Q: Which surface of the target does the binder cover?

A: The target is a bacterial protein-glutamate methylesterase, and the binder, a 63-residue minibinder, lies across two of its helices and the neighboring loops. All structures and outcomes here are computed, not measured.

Q: Here is the target: MPFEIIVVGTSLGGLSALRIMLQALPGDFKAAIAIVQHRDRSSGEALSRMLQQESRLPILDVEDKQPICPGCVYLAPADYHLLVEPGQFSLSVDPPVSFAKPSIDVLFESAAEAYRNHTIGIVLTGANHDGAAGLAKIKARGGYTIVQDPRTAECPSMPEAAIAKSVVDRVLPLDQIPSLLVTLCSLC

And the starting design: SENRRRVREFMRRLRDRYREQGGLTDEDVDEFIEVAREFPDDEDIMRMLFRLLEDIFIGRLER

Predicted starting complex, target first:
């Protein structure tokens, strides 16, 4: 099985984009999915609970040292960085990175280090450039990189920054991303 | 249409509470989830509810 973890980064327009992506994934999907959605501290459990309504896969707010399980979706909590280690997540209280906490770059860089060519990185709609450097690192470590086509993004800045930073394997309209993930993550 | 009018009224009340409280309580989130569960197959209502969630918890980061 070539891919074990999918890491997703998004900001403005992200909840709508995540809804579309998660809605389309089958209940037997095998890869783990970890998400940084830039989010207000006051959001608490609202995001994971609402996304769960649209997902056949379990949606979990990550706790420190949370095991990474196939077929589960993990949402970074507010005010922590989400880090990927082999087999588990960790949470960091380190300062914001480029004014972001959680930071997409932090998630992506740690996943690239821990999972290398078993990593898929995805940048969706958003208003800044967080995730561009991290996606480049995923590519450099042999991972597969996907960016939402900026023409389908509510806010194209984040996709555009990612495309400018590295050679992305696929740039796709939002509604075509889930079928690619199913194809890439299918067992032979 | 009647369901959309009721949901828009709920959304207005929830925005007002958010503004007054500086956030939403667990009870407010429970109510939001209950409203979403009432209309599971209505794509227009679900888009409206996700837009509200976006405005409240994501859009603030730009202000």
């Amino acid at each position: 099985m070539p891919f074990e973890i999918i890491v997703v980064g998004t900001s403005l327009g992200g909840l709508s984009a995540l809804r579309i992506m998660l809605q389309a994934l089958p209940g037997d999907f095998k890869a783990a999915i970890a998400i940084v959605q830039h989010r207000d501290r006051s959001s608490g459990e609202a995001l994971s609970r609402m996304l769960q309504q649209e997902s056949r896969l379990p949606i979990l707010d990550v706790e420190d040292k949370q095991p990474i399980c196939p077929g589960c979706v993990y949402l970074a909590p507010a005010d922590y960085h989400l880090l990927v280690e082999p087999g588990q997540f960790s949470l960091s209280v380190d300062p914001p990175v480029s004014f972001a906490k959680p930071s997409i770059d932090v998630l992506f860089e740690s996943a690239a280090e821990a999972y290398r060519n078993h990593t898929i990185g995805i940048v969706l709609t958003g208003a800044n450039h967080d995730g561009a450097a991290g996606l480049a690192k995923i590519k450099a470590r042999g991972g597969y990189t996907i960016v939402q086509d900026p023409r389908t993004a509510e806010c194209p800045s984040m996709p555009e920054a990612a495309i400018a930073k590295s050679v992305v394997d696929r740039v796709l309209p939002l509604d075509q991303i889930p079928s690619l993930l199913v194809t890439l993550c299918s067992l032979c | 249409s009647e369901n959309r009018r009721r949901v828009r009224e709920f959304m207005r009340r929830l925005r007002d509470r958010y503004r007054e409280q500086g956030g939403l309580t667990d009870e407010d989130v429970d109510e939001f989830i209950e409203v979403a569960r009432e209309f599971p197959d209505d794509e227009d209502i679900m888009r409206m509810l996700f837009r509200l969630l976006e405005d409240i918890f994501i859009g603030r980061l730009e202000r």

The first mutant is P40R. What happens?

A: Binder Pro40, in a loop, has no steady contact with the target. The swap is expected to help and becomes the incumbent. The arginine only grazes target Gln53, so the benefit may be indirect: binder Tyr18 gains a hydrogen bond to target Ser42, although several contacts with target Met50 disappear.

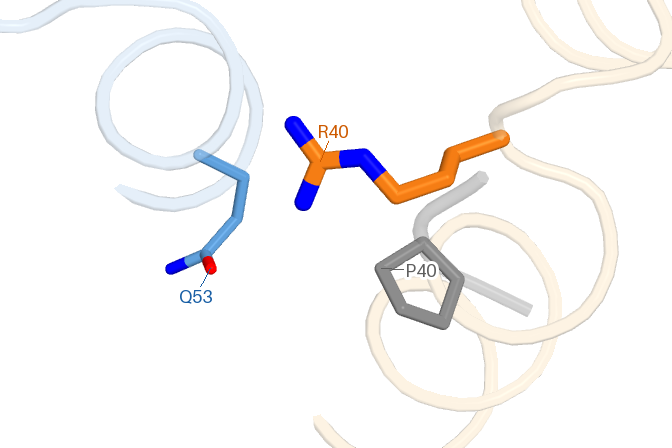
P40R near target Gln53, with the old side chain gray, the new one orange and target residues blue. These views use one predicted model apiece and draw its polar contacts as dashes; some don't hold up in repeat predictions, and the text doesn't count them.

Q: What about I58Y?

A: Ile58, in the binder's third helix, rests against target Leu15, Gln37 and Arg39. The mutant comes out behind in the prediction. Tyrosine lies against target Ser11, Leu12 and His38 instead, perhaps because its ring cannot fit where isoleucine sits.

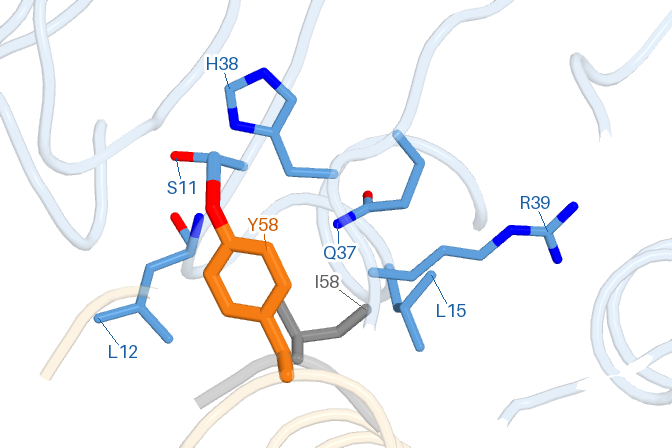
I58Y among target Ser11, Leu12, Leu15, Gln37, His38 and Arg39.

Q: And E54Y?

A: Binder Glu54, on the same helix, hydrogen-bonds to the target backbone from Gly13 to Ser16. This is expected to be a much weaker binder. Tyrosine loses those bonds and just leans on target Leu12. A target helix begins here, and its exposed backbone NH groups probably favor a carboxylate.

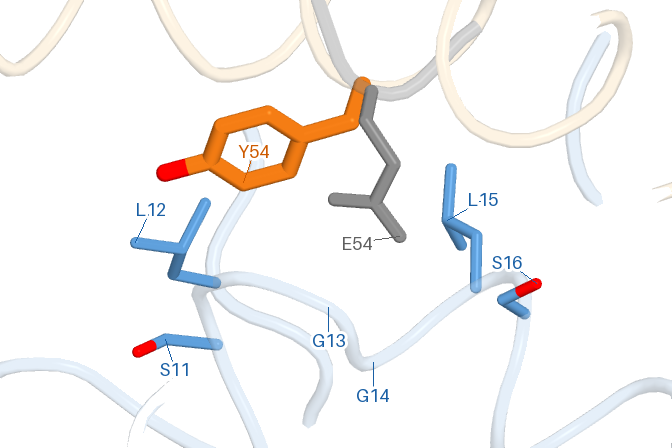
E54Y beside target residues Ser11 through Ser16.

Q: How does F50W/R51K fare?

A: In the third helix, binder Phe50 touches target Leu15, Arg19 and Glu54, while binder Arg51 forms a salt bridge with target Glu154. The pair comes out ahead in the prediction and is carried forward. Tryptophan keeps those neighbors and adds target Met50 and Leu51, and lysine preserves the bridge. The larger ring plausibly covers more hydrophobic surface, but neither swap is tested alone.

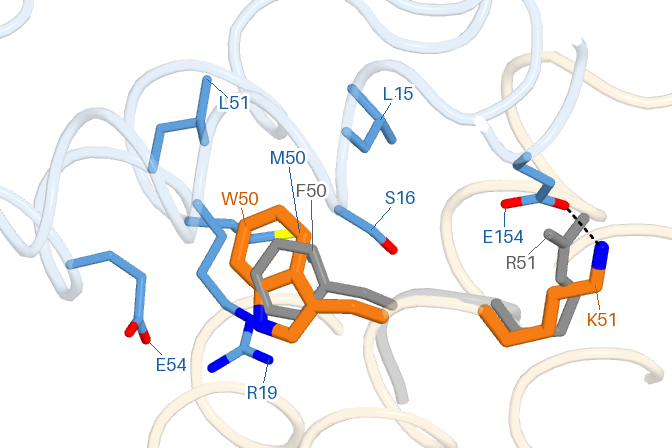
F50W/R51K with target Leu15, Arg19, Met50, Leu51, Glu54 and Glu154.

Q: What does I58Q do?

A: Binder Ile58 now nestles against target Leu12, Leu15 and Gln37. The swap is expected to hurt badly. Glutamine hydrogen-bonds to the backbone of target Ser11, apparently poor compensation for losing nonpolar contact with both leucines.

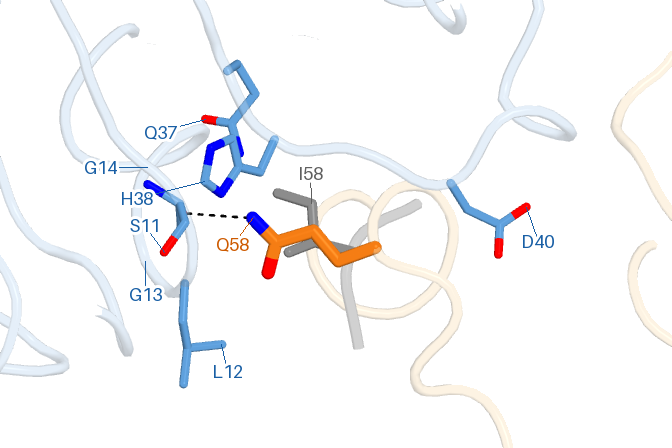
I58Q near target Ser11, Leu12, Gln37 and His38.

Q: And L24E/R40K?

A: Both are binder loop positions: Leu24 brushes target Met50, and Arg40 now pairs with target Glu54. The mutant comes out far behind in the prediction. Glu24 meets target Gly44, Lys40 holds no steady contact, and binder Glu54 loses two backbone hydrogen bonds. Either swap could be responsible.

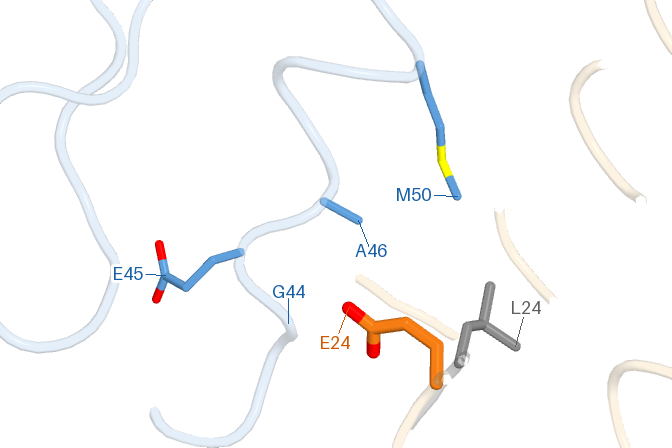
L24E near target Gly44, Glu45, Ala46 and Met50.

Q: What about I58Q/E62K?

A: Binder Ile58 has the same neighbors as before, and Glu62, in the binder's tail, touches target Ser11 and hydrogen-bonds to His38 and Asn128. A weaker binder is expected. Gln58 bonds to the backbone of target His38, and Lys62 finds no lasting partner. Lost packing at 58 is again a likely cause, though the contacts don't explain why the drop is smaller than with I58Q alone.

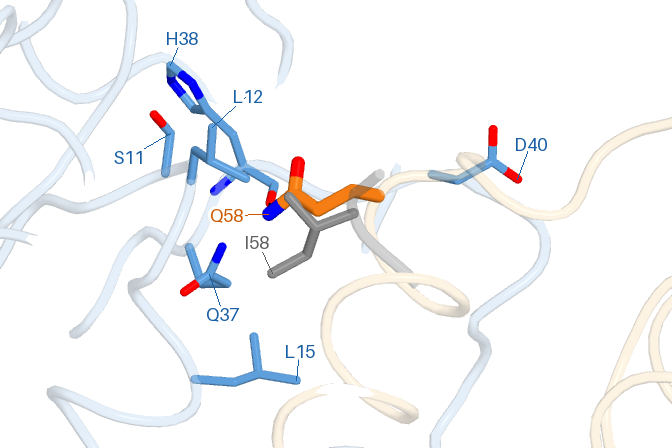
I58Q with target Leu12, Leu15, Gln37 and His38.

Q: What follows from L53K?

A: Leu53, in the binder's third helix, sits against target Met50. The swap is expected to hurt severely. The complex cannot be placed with confidence, so the new contacts are unknown. Burying a charge against methionine is presumably costly.

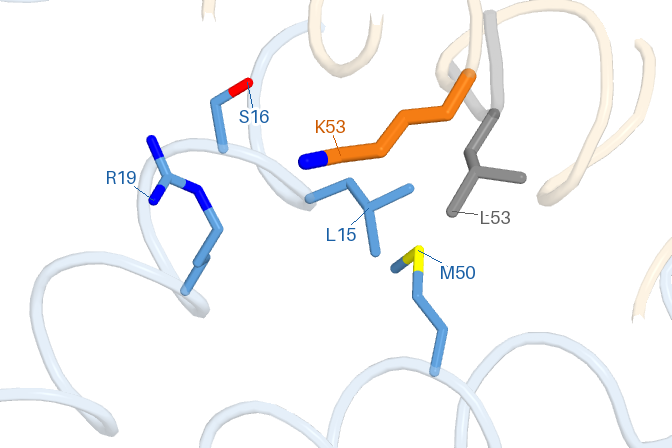
L53K with target Leu15, Ser16, Arg19 and Met50.

Q: And E54A?

A: Binder Glu54 is hydrogen-bonded to the backbone of target Gly13, Gly14 and Leu15. The mutant falls far behind in the prediction. Alanine hardly reaches target Leu15, and three salt bridges elsewhere vanish too. Its side chain cannot accept hydrogen bonds, which likely leaves the binder poorly anchored.

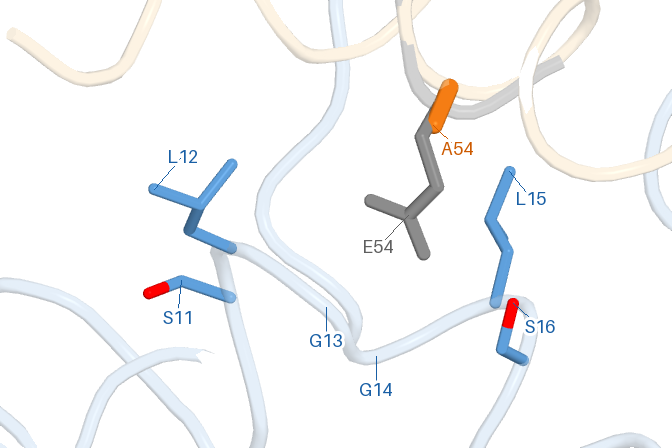
E54A beside target residues Ser11 through Ser16.

Q: How about E54D?

A: It replaces that same backbone-binding glutamate. This is expected to be a stronger binder, and it takes over as the incumbent. Aspartate bonds to the backbone of target Gly14, Leu15 and Ser16, and also to the Ser16 side chain. A shorter, less flexible arm probably seats the carboxylate more neatly.

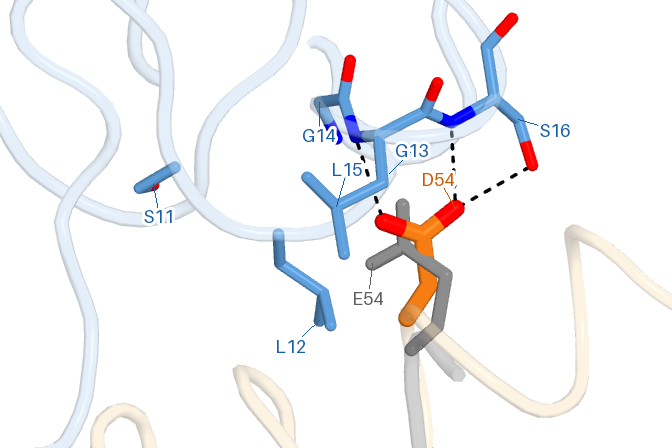
E54D beside target residues Ser11 through Ser16.

Q: And E62D?

A: Binder Glu62 currently hydrogen-bonds to target Ser11 and Asn128 and touches Leu12 and Ala127. The prediction is about level, so the incumbent stays. Aspartate keeps both bonds and the Ala127 contact, suggesting that length matters little here.

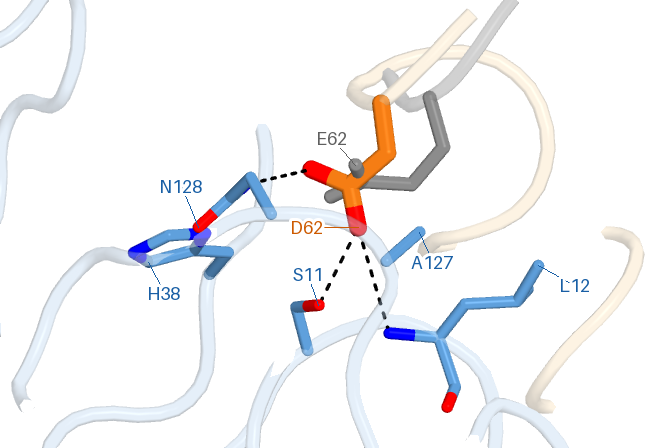
E62D near target Ser11, Leu12, Ala127 and Asn128.

Q: What does Y18F do?

A: Tyr18, in the binder's first helix, hydrogen-bonds to target Asp40 and Ser42. The swap is expected to help and is kept. Phenylalanine rests on target Ser42, which now hydrogen-bonds to binder Arg60. Removing the hydroxyl may free that serine for another partner, but the contacts don't settle it.

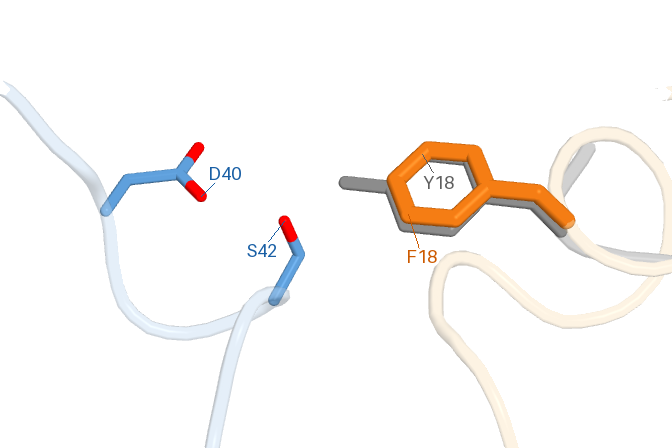
Y18F with target Asp40 and Ser42.

Q: And I33T/D54S?

A: Ile33, in the binder's second helix, touches target Gln53, while binder Asp54 grips the start of the target helix. A much weaker binder is expected. Thr33 still touches Gln53, but Ser54 makes just one backbone bond, to target Gly13. Losing the carboxylate is the likelier cause.

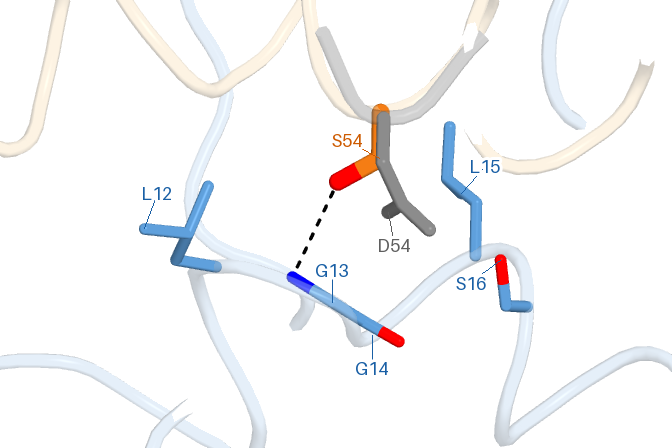
D54S beside target residues Leu12 through Ser16.

Q: What about I33T/F57Y?

A: Binder Ile33 touches target Gln53, and Phe57, in the third helix, lies among target Leu15, Ser43, Ala46, Leu47 and Met50. No real change is predicted, and neither swap is kept. Threonine retains its contact, and tyrosine retains all but Ala46. Both seem tolerated, which further implicates D54S in the previous mutant.

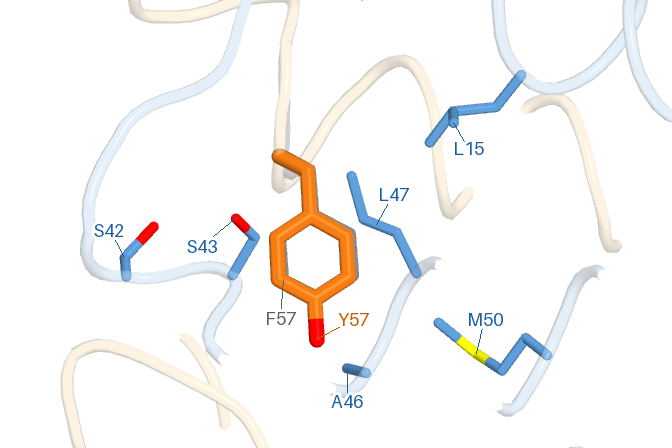
F57Y among target Leu15, Ser43, Ala46, Leu47 and Met50.

Q: And D26S/E62R?

A: Asp26, in the binder's second helix, forms a salt bridge with target Arg49, and binder Glu62 now only skims target Ala127. The prediction is roughly a tie, leaving the incumbent in place. Ser26 hydrogen-bonds to Arg49, and Arg62 reaches target Phe99. These contacts may simply offset the lost bridge.

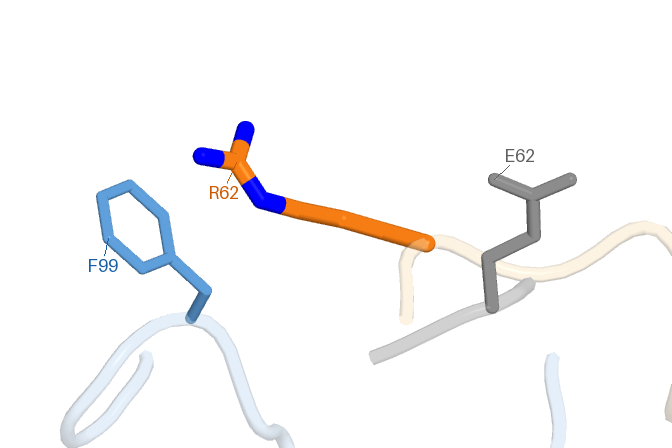
E62R with target Phe99.

Q: What does R63T change?

A: Arg63, the binder's terminal residue, makes slight contact with target Asn128. The swap is predicted to be about neutral and is not adopted. Threonine has no steady contact, and there was probably little to lose.

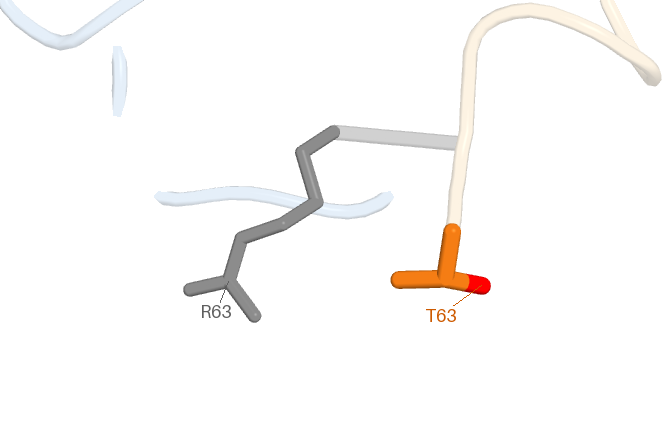
R63T, with the old binder laid onto the new pose and no target residue close enough to draw.

Q: How about E43S?

A: Glu43, in the binder's third helix, forms a salt bridge with target Arg19. Predicted binding stays much the same, as does the incumbent. Serine loses the bridge, but binder Arg47 also no longer sits close to Arg19, so reduced repulsion may compensate.

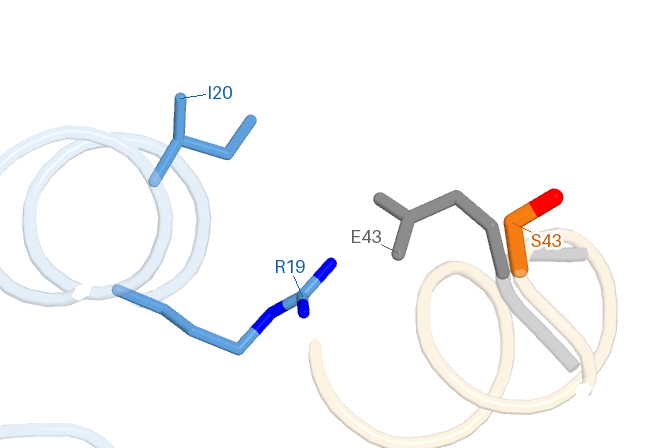
E43S near target Arg19 and Ile20.

Q: And L24R?

A: Binder Leu24 now lightly touches target Ser42. This mutant comes out behind in the prediction. Arginine makes the same faint contact, while binder Arg60 loses its salt bridge to target Asp40. The effect may be indirect, since the local contacts don't explain it.

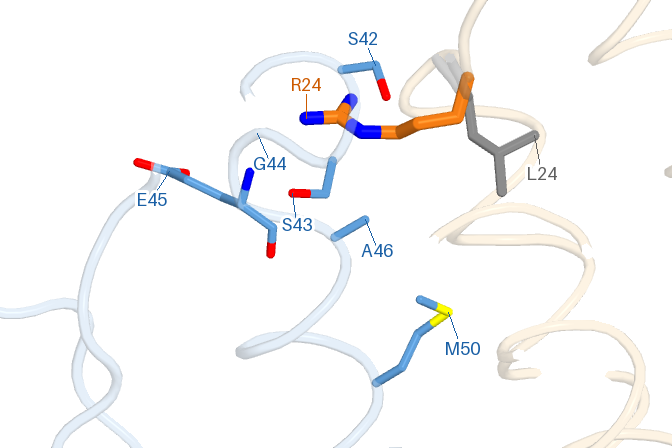
L24R near target residues Ser42 through Ala46 and Met50.

Q: Which design is best overall?

A: The one carrying Y18F/P40R/F50W/R51K/E54D. It is expected to be a much stronger binder than the start, and its interface is modelled with confidence.

Its sequence is: SENRRRVREFMRRLRDRFREQGGLTDEDVDEFIEVAREFRDDEDIMRMLWKLLDDIFIGRLER

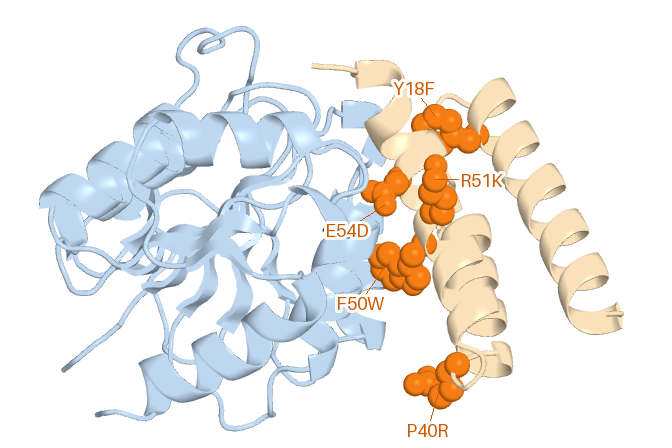
The final complex, with the target pale blue, the binder pale orange and side chains that differ from the start as orange spheres.

Q: What does this target want from a binder?

A: The predictions favor a carboxylate at binder position 54, preferably aspartate, facing the backbone of target Gly14 to Ser16. Around it they favor hydrophobic binder residues: a large aromatic at 50, leucine at 53, an aromatic at 57 and isoleucine at 58, together covering target Leu12, Leu15, Leu47, Met50 and Leu51. Binder Phe18 and Arg40 are preferred to the originals. At the rim, binder Asp26 and Asp30 pair with target Arg49, Lys51 with target Glu154, and Arg60 with target Asp40, while binder positions 26, 33, 43, 62 and 63 appear tolerant.

The predictions argue against tyrosine, alanine and probably serine at binder position 54, lysine at 53, glutamine or tyrosine at 58, and arginine, or possibly any charge, at 24.